Designing a nanobody against a bacterial DUF4258 protein

The target was a bacterial DUF4258 domain-containing protein, or possibly one domain of it, with this sequence: MKHTHYFETDVLHRRPEIKLEWLEEAILYPDKKAVQENGRIRFWKWIDEAQKYLRVITLEDGETIHNAFFDRGFKR

Its site combined a helical face, where hydrophobic side chains lay among glutamates, with neighbouring strands and loops. The binder was a nanobody of 120 residues, which began as: DVQLVESGGGLVQAGGSLGLSCAASGTTFGNALIGWYRQAPGKQREMVATSFMSILIRYADSAKGRFTISRDNAKNTVYLQMNSLKPEDTAVYYCNYKAQRDGLGVVEYWGQGTQVTVSS

Computed backbone of the complex, before any changes:
């Protein structure tokens, strides 16, 4: 998946504290999942190591990771 | 609907090499966690290698430096190249697929397995 290499480089550069394992956990075992109006998909996962919720966003295909960051405003 | 078929197992002498493949039908690999597990007689099934979206690859300590997982999403096939094989690697090797499906949570599929026997 060619977008994966681009996203990995870009996300890791901007947010070096985010581990790839956390992306896997959020996509496979989300605490919450929501489809946006534009078709993008949001995944939230509590990350014990960081004591924060991680939000992962994919494009409408559900296969291309668009962004990932810690979501301080998310409440379960 | 989803089927995983392993191939490439066989008998090989210690120090030798084998390449395993696992072809999937009824799904795509996309955002899936794909992996190889093995089970020796009398032992629990254990992870050998996994690949998430071709960007996160993990190996069991016993496999590091000797085994290589790879995948070809266009062919829906995952591979395990095994080098420097030891008798301890003797086991049935299973392909595993995990993915999030809307409304179903995580779905998981296993192949039927392929026997690898390493003689001394």
């Amino acid at each position: 998946m060619k977008h994966t290499h681009y996203f990995e480089t870009d996300v890791l550069h901007r947010r070096p504290e985010i581990k790839l394992e956390w992306l896997e956990e959020a996509i496979l075992y989300p605490d919450k999942k929501a489809v946006q109006e534009n078709g993008r998909i949001r995944f939230w996962k509590w990350i014990d190591e960081a004591q924060k919720y991680l939000r992962v966003i994919t494009l409408e295909d559900g296969e291309t990771i668009h962004n990932a960051f810690f979501d301080r405003g998310f409440k379960r | 609907d989803v089927q995983l078929v392993e191939s490439g197992g066989g008998l090989v002498q210690a120090g030798g090499s084998l390449g395993l493949s696992c072809a999937a039908s009824g799904t795509t690999f996309g955002n899936a966690l794909i992996g190889w597990y093995r089970q020796a007689p009398g032992k629990q099934r254990e992870m050998v290698a996994t690949s998430f979206m071709s960007i996160l690859i993990r190996y069991a300590d016993s496999a590091k430096g000797r085994f290589t997982i790879s995948r070809d999403n266009a062919k829906n096939t995952v591979y395990l190249q095994m080098n420097s094989l030891k008798p301890e690697d003797t086991a049935v090797y299973y392909c595993n697929y995990k993915a999030q499906r809307d409304g179903l949570g995580v779905v998981e599929y296993w192949g039927q397995g392929t026997q690898v026997t390493v003689s001394s």

Numbering runs sequentially along each chain and follows no antibody scheme. Every gain, loss or lack of change described here, like every structure, was estimated by computation and not measured.

At the start, the nanobody's CDR2 loop lay against the target helix around Leu20, Leu23 and Glu24. CDR1 reached both that helix and the target's loop at Glu63, while CDR3 met target Leu28, Tyr29 and Lys33. Each step mutated the working design, meaning the best one so far.

Step 1. In CDR1, Leu33, which rested against the target's Glu24 and Leu28, was changed to Tyr. The mutation was predicted to be damaging and was dropped. No reliable binding pose emerged, though a plausible reading is that the aromatic ring was too bulky beside the helix.

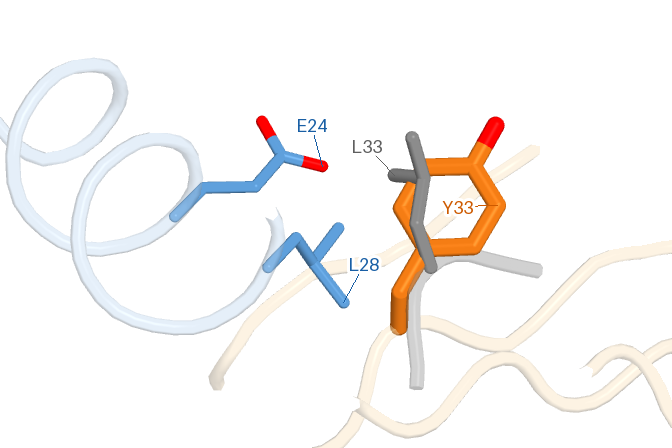
Leu33 to Tyr, with the old side chain gray, the new one orange, and target Glu24 and Leu28 blue. The close-ups each come from a single predicted structure, whose polar contacts are dashed; the description keeps to bonds found in a majority of the models.

Step 2. Ile55 to Arg altered a CDR2 residue that only grazed target Glu8 and Leu20. The prediction was that this was damaging, so isoleucine stayed. The complex could not be modelled with confidence; perhaps a long, charged side chain was ill suited to the surroundings of target Leu20.

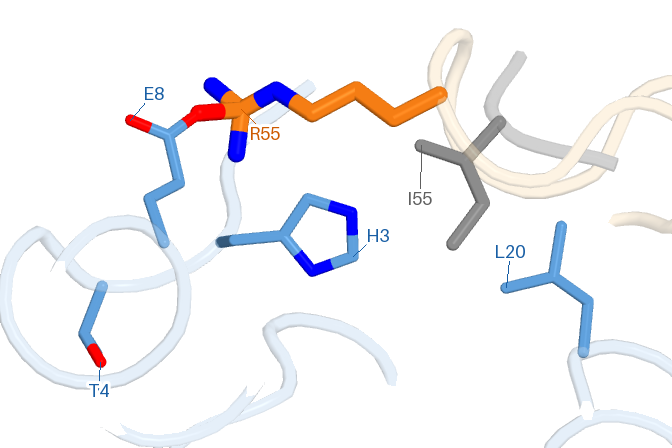
Ile55 to Arg, with target His3, Thr4, Glu8 and Leu20.

Step 3. Three mutations came together: Asn31 to Leu in CDR1, Met53 to Ile in CDR2 and Asp102 to Ile in CDR3. On the target, the asparagine had hydrogen-bonded to the Gly62 backbone and touched Glu63, the methionine had met Ile65, and the aspartate had formed a salt bridge with Lys33. The set was predicted to be advantageous and was carried forward. Leu31 settled against target Ile27, Thr58, Glu63 and Ile65, Ile102 met target Ile41, and Ile53 just brushed target Glu8. The binder's Gln100 gained a hydrogen bond to the target's Leu28 backbone and its Arg101 backbone bonded to target Lys33, while its Val106 left Leu28. Better cover of hydrophobic surface may have outweighed the lost polar contacts, but no single mutation could be credited.

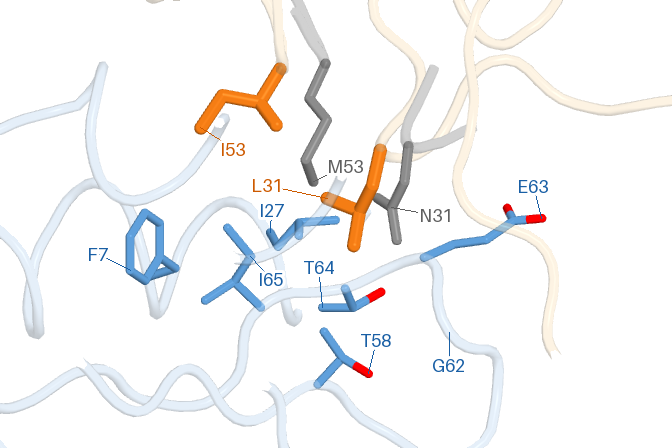
Asn31 to Leu and Met53 to Ile, with target Phe7, Ile27, Thr58, Glu63 and Ile65.

Step 4. Phe52 to Trp enlarged a CDR2 ring that now lay on the target's Leu23 and Glu24. Predicted to be advantageous, it entered the working design. Tryptophan kept those neighbours and also reached target Leu20 and Ile27, suggesting that its broader ring covered more of the helix's hydrophobic face.

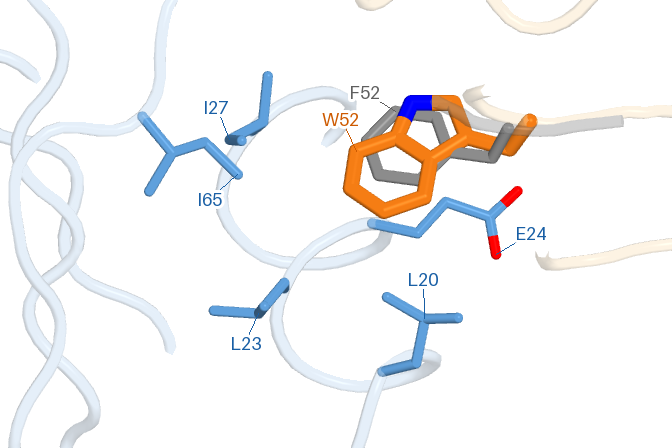
Phe52 to Trp, with target Leu20, Leu23, Glu24, Ile27 and Ile65.

Step 5. In CDR3, Ile102, which touched Ile41 on a target strand, became Arg. This was predicted to be damaging and was discarded. Arginine still met Ile41 and added a salt bridge to target Glu60. However, binder Gln100 shifted its hydrogen bond from the target's Leu28 backbone to that of Ile27, and binder Arg101 and Leu56 lost target Lys33 and Leu20, respectively. The new charge pair apparently did not repay that rearrangement.

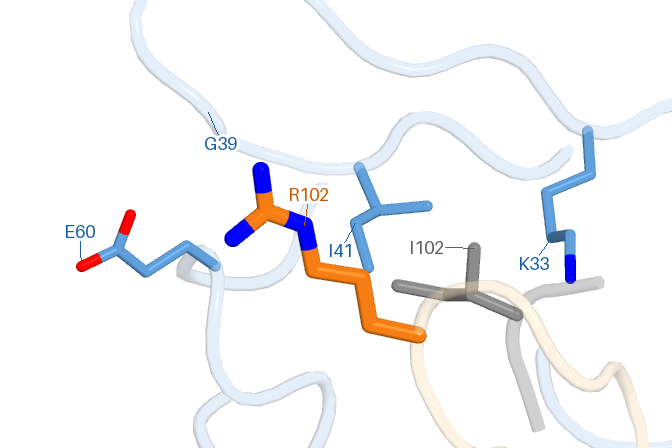
Ile102 to Arg, with target Lys33, Gly39, Ile41 and Glu60.

Step 6. This step combined Leu33 to Tyr, Ile55 to Val and Arg101 to Ile, one in each CDR. The leucine had touched target Leu28, the isoleucine target Leu20, and the arginine's backbone had bonded to target Lys33. Together they were predicted to be severely damaging, and none was kept. No trustworthy pose remained. Tyr33 was a suspect, having done harm alone, but the others may have contributed.

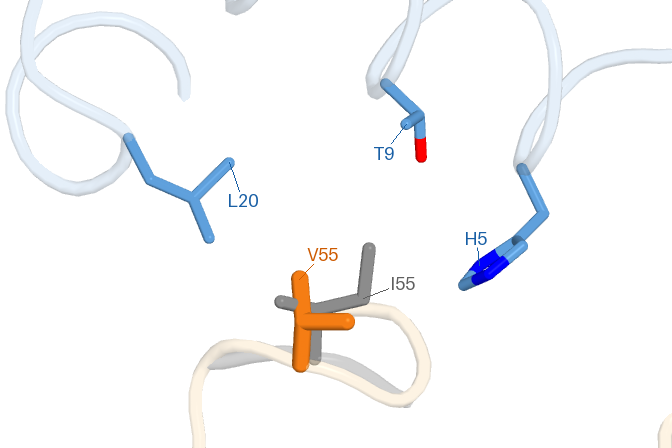
Ile55 to Val, laid onto the earlier design's pose, with target His5, Thr9 and Leu20.

Step 7. Leu31 to Val shortened a CDR1 side chain now modelled against target Thr4, Ile27, Glu63 and Ile65. The predicted effect was strongly damaging, and leucine remained. Valine kept all but Thr4, while binder Trp52 lost target Leu20 and the Arg101 backbone lost target Lys33. Leucine's extra reach may have helped seat the other loops.

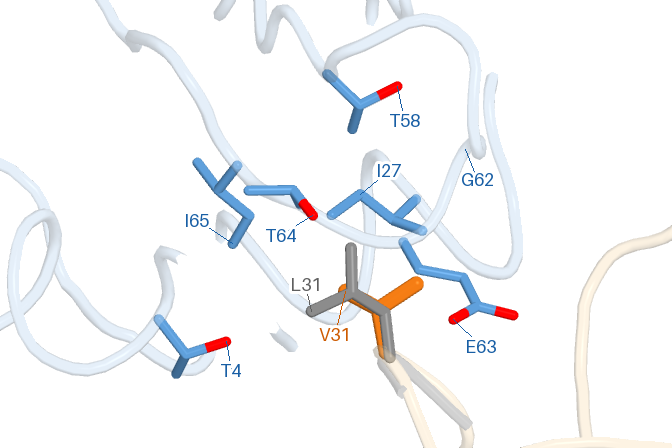
Leu31 to Val, with target Thr4, Ile27, Glu63 and Ile65.

Step 8. Leu56 to Trp and Arg58 to Met in CDR2 were joined by Gly105 to Ser in CDR3. Leu56 had covered target Leu20, Glu21 and Glu24, Arg58 had formed a salt bridge with that same Glu24, and Gly105 had skimmed target Lys33. The trio was predicted to be very damaging and was set aside. The nanobody could not be placed confidently. Crowding at the helix and loss of the charge pair were both possible causes.

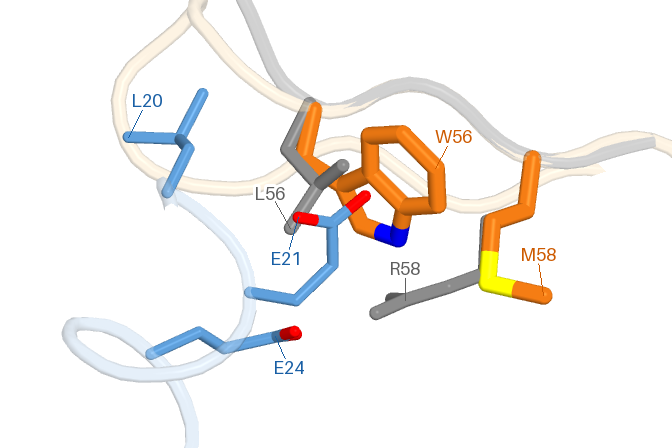
Leu56 to Trp and Arg58 to Met, laid onto the earlier pose, with target Leu20, Glu21 and Glu24.

Step 9. Arg101 to Tyr changed the CDR3 residue whose backbone hydrogen-bonded to target Lys33. Arginine was retained, as the swap was predicted to be severely damaging. There was no dependable pose, and the earlier contact did not explain the result, since tyrosine offers the same backbone.

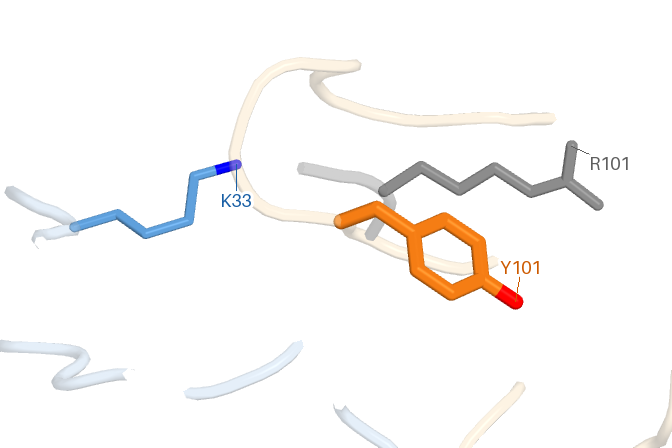
Arg101 to Tyr, laid onto the earlier pose, with target Lys33.

Step 10. Leu33 to Tyr was tried alone in the current working design, where the leucine touched target Leu28. It was predicted to be highly damaging and was rejected. Again no credible pose appeared, which suggested that the intervening mutations had made no room for the ring.

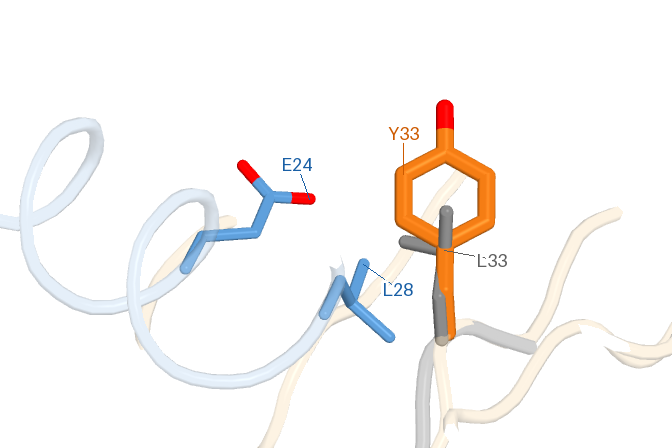
Leu33 to Tyr, with target Glu24 and Leu28.

Step 11. Val106 to Leu lengthened a CDR3 side chain resting on the target's loop residue Tyr29. The change was predicted to be advantageous and was adopted. Leucine had the same partner, so a snugger fit against the aromatic ring was only an inference.

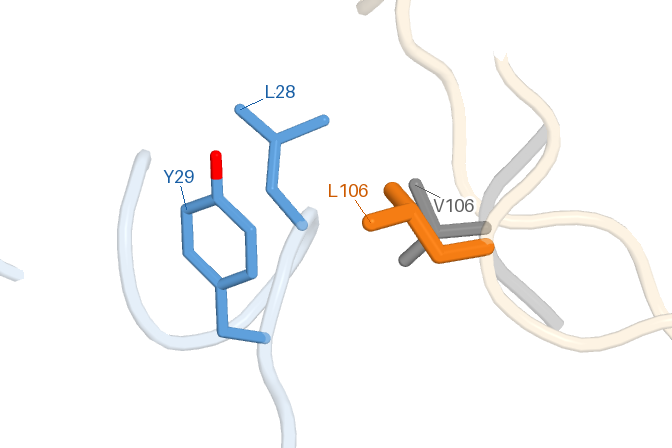
Val106 to Leu, with target Leu28 and Tyr29.

Step 12. Also in CDR3, Gly103, in marginal contact with target Lys33, became Val. This mutation was carried forward, having been predicted to be advantageous. Valine itself hardly engaged Lys33, but the neighbouring Ile102 backbone gained a hydrogen bond to it, while binder Leu31 lost target Ile65. Replacing a flexible glycine may have steadied the loop.

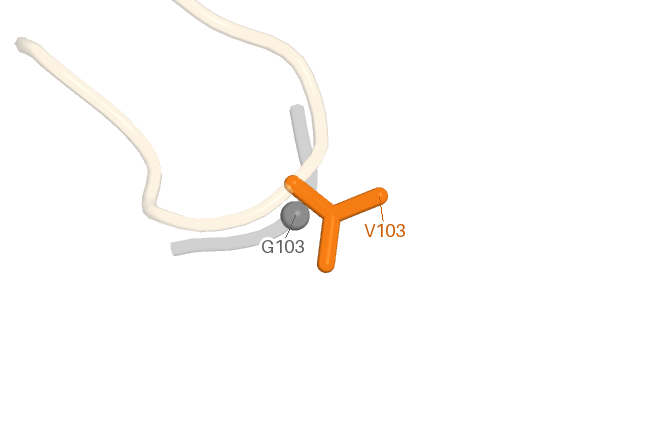
Gly103 to Val, with no target residue close enough to be drawn.

Step 13. Trp52 to Arg replaced the CDR2 ring spanning target Leu20, Leu23, Glu24 and Ile27. A severely damaging effect was predicted, and tryptophan stayed. No convincing complex was obtained. Although arginine might have paired with the glutamate, it was probably a poor cover for this mostly hydrophobic patch.

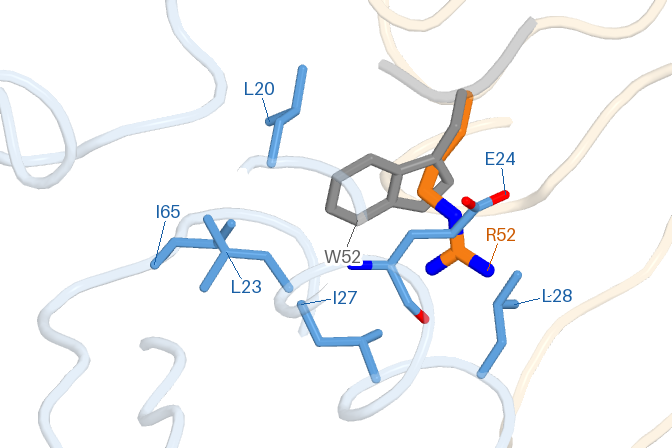
Trp52 to Arg, laid onto the earlier pose, with target Leu20, Leu23, Glu24 and Ile27.

Step 14. Trp52 to Phe and Ile53 to Met restored starting residues, alongside Val103 to Ser. The tryptophan had spanned the target helix, the isoleucine by now lay on target Tyr6 and Phe7, and the valine grazed target Lys33. The combination was predicted to be damaging and was dropped. Phe52 fell short of target Leu20, Met53 moved to target Glu8 and Ile65, and Ser103 stayed peripheral. The binder's framework residue Asn73 also lost a hydrogen bond to target Tyr6. A cost from the smaller ring would agree with step 4, though it was not isolated here.

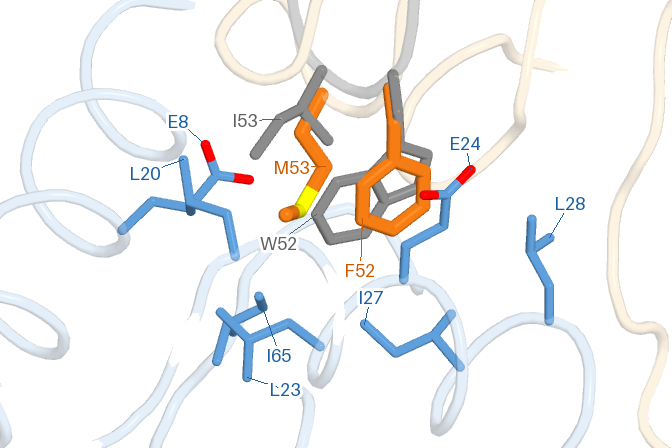
Trp52 to Phe and Ile53 to Met, with target Glu8, Leu20, Leu23, Ile27 and Ile65.

Step 15. Gly105 to Lys added a charge where CDR3 lightly brushed target Lys33. It was predicted to be damaging, so glycine was kept. The contacts were unchanged and gave no explanation, though repulsion between the lysines or a loop shape needing glycine was conceivable.

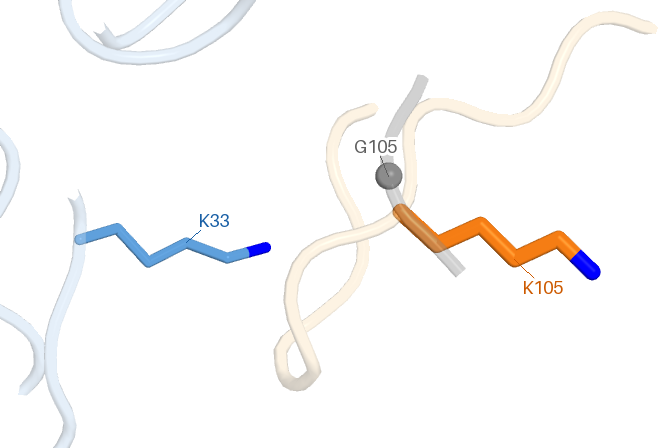
Gly105 to Lys, with target Lys33.

Step 16. Arg58 to Tyr, Gln100 to His and Gly105 to Phe were made together. Arg58 had paired with target Glu24, and Gly105 had skirted target Lys33. Gln100 had lain against target Leu28, Pro30 and Lys33, hydrogen-bonding to the lysine and the leucine's backbone. Predicted to be strongly damaging, the set was discarded. The pose was uncertain; disturbed polar contacts in both CDR2 and CDR3 were a plausible cause, as was the loss of glycine.

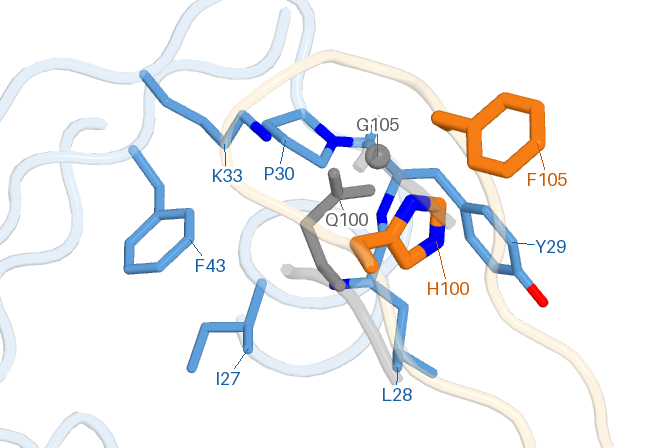
Gln100 to His and Gly105 to Phe, laid onto the earlier pose, with target Leu28, Pro30 and Lys33.

Step 17. Leu31 to Lys put a charge where CDR1 now touched target Tyr6, Ile27 and Glu63. The mutation was predicted to be very damaging and went no further. Lysine hydrogen-bonded to the target's Glu63 backbone and met Ile65, but left Tyr6 and Ile27. Binder Thr28 lost its hydrogen bond to target Glu63, and binder Ile53 came away from target Tyr6 and Phe7. Taken with valine's result, this suggested that the position needed both hydrophobicity and reach.

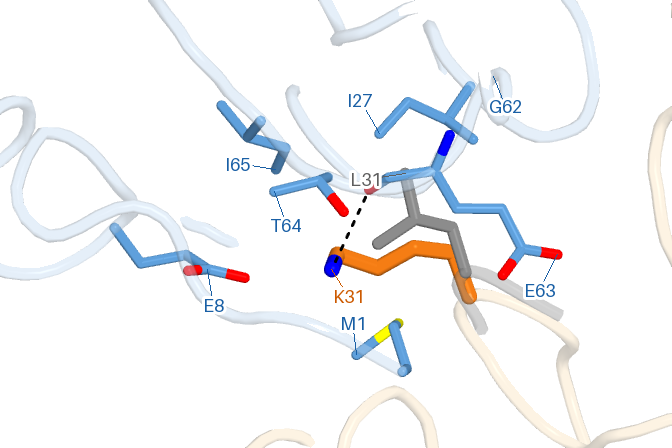
Leu31 to Lys, with target Ile27, Gly62, Glu63 and Ile65.

Step 18. In CDR2, Ser54, which hydrogen-bonded to target Tyr6, became Phe. The predicted effect was damaging, and serine remained. The ring scarcely reached target Met1 and His5. Although binder Leu31 regained target Ile65, binder Ile53 lost target Tyr6 and Phe7, and framework Asn73 lost its bond to that tyrosine. The small hydroxyl side chain had probably helped organise this target loop.

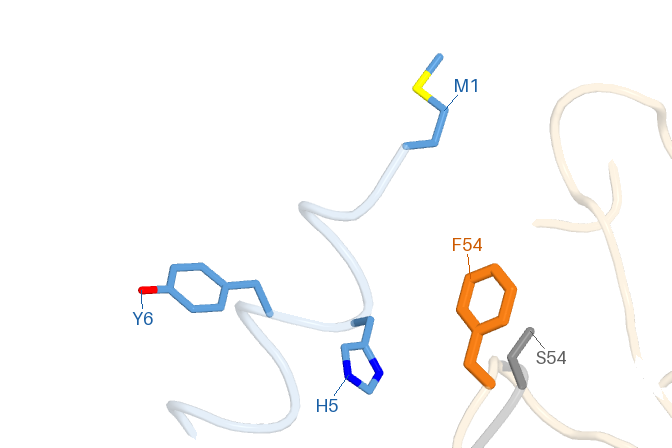
Ser54 to Phe, with target Met1, His5 and Tyr6.

Step 19. Leu31 to Trp and Leu33 to Tyr in CDR1 accompanied Gly105 to Leu in CDR3. Leu31 had contacted target Tyr6, Ile27 and Glu63, Leu33 had met target Leu28, and Gly105 had just reached target Lys33. The variant was predicted to be severely damaging and was not kept. It gave no reliable pose, like every variant carrying Tyr33, although added bulk at any of these positions could have mattered.

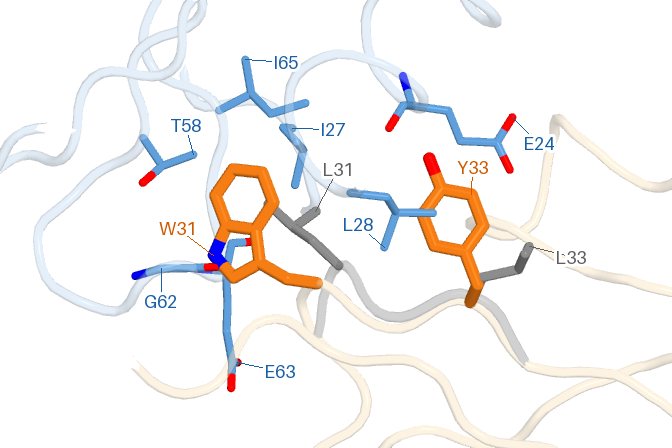
Leu31 to Trp and Leu33 to Tyr, laid onto the earlier pose, with target Glu24, Ile27, Leu28 and Glu63.

The best design overall was the one reached at step 12, predicted to be far better than the start and modelled with a confident interface. It carried Asn31 to Leu, Phe52 to Trp, Met53 to Ile, Asp102 to Ile, Gly103 to Val and Val106 to Leu.

Its sequence was: DVQLVESGGGLVQAGGSLGLSCAASGTTFGLALIGWYRQAPGKQREMVATSWISILIRYADSAKGRFTISRDNAKNTVYLQMNSLKPEDTAVYYCNYKAQRIVLGLVEYWGQGTQVTVSS

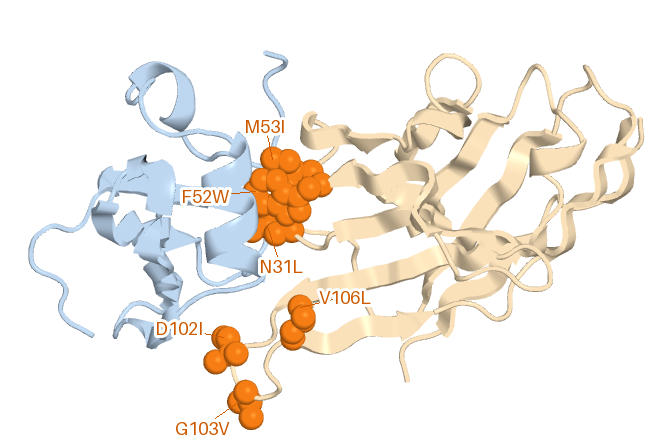
The final complex, with the target pale blue, the binder pale orange and side chains that differ from the start as orange spheres.

What did this target want from a binder? The predictions favored well-sized hydrophobic side chains bordered by polar contacts. On the target helix, that meant a broad aromatic at binder position 52, leucines at 33 and 56, and Arg58 paired with target Glu24. Leucine suited binder position 31, between helix and loops. Around target Tyr6, the favored model used the binder's Ile53 for packing and its Ser54, Arg71 and Asn73 for hydrogen bonds. In CDR3, it placed Ile102 on target Val35 and Ile41 and Leu106 on target Tyr29, with valine at 103, while Gln100 and the backbones of Arg101 and Ile102 held target Lys33. The choices at binder positions 53, 56, 58 and 100 were never tested singly, and 71 and 73 were never varied.

The predictions disfavored aromatic replacements at binder positions 33, 54 and 101, shortening leucine to valine at 31, and giving up Gly105. They also went against new positive charges at 31, 52, 55, 102 and 105, despite the site's glutamates, even when a new salt bridge formed.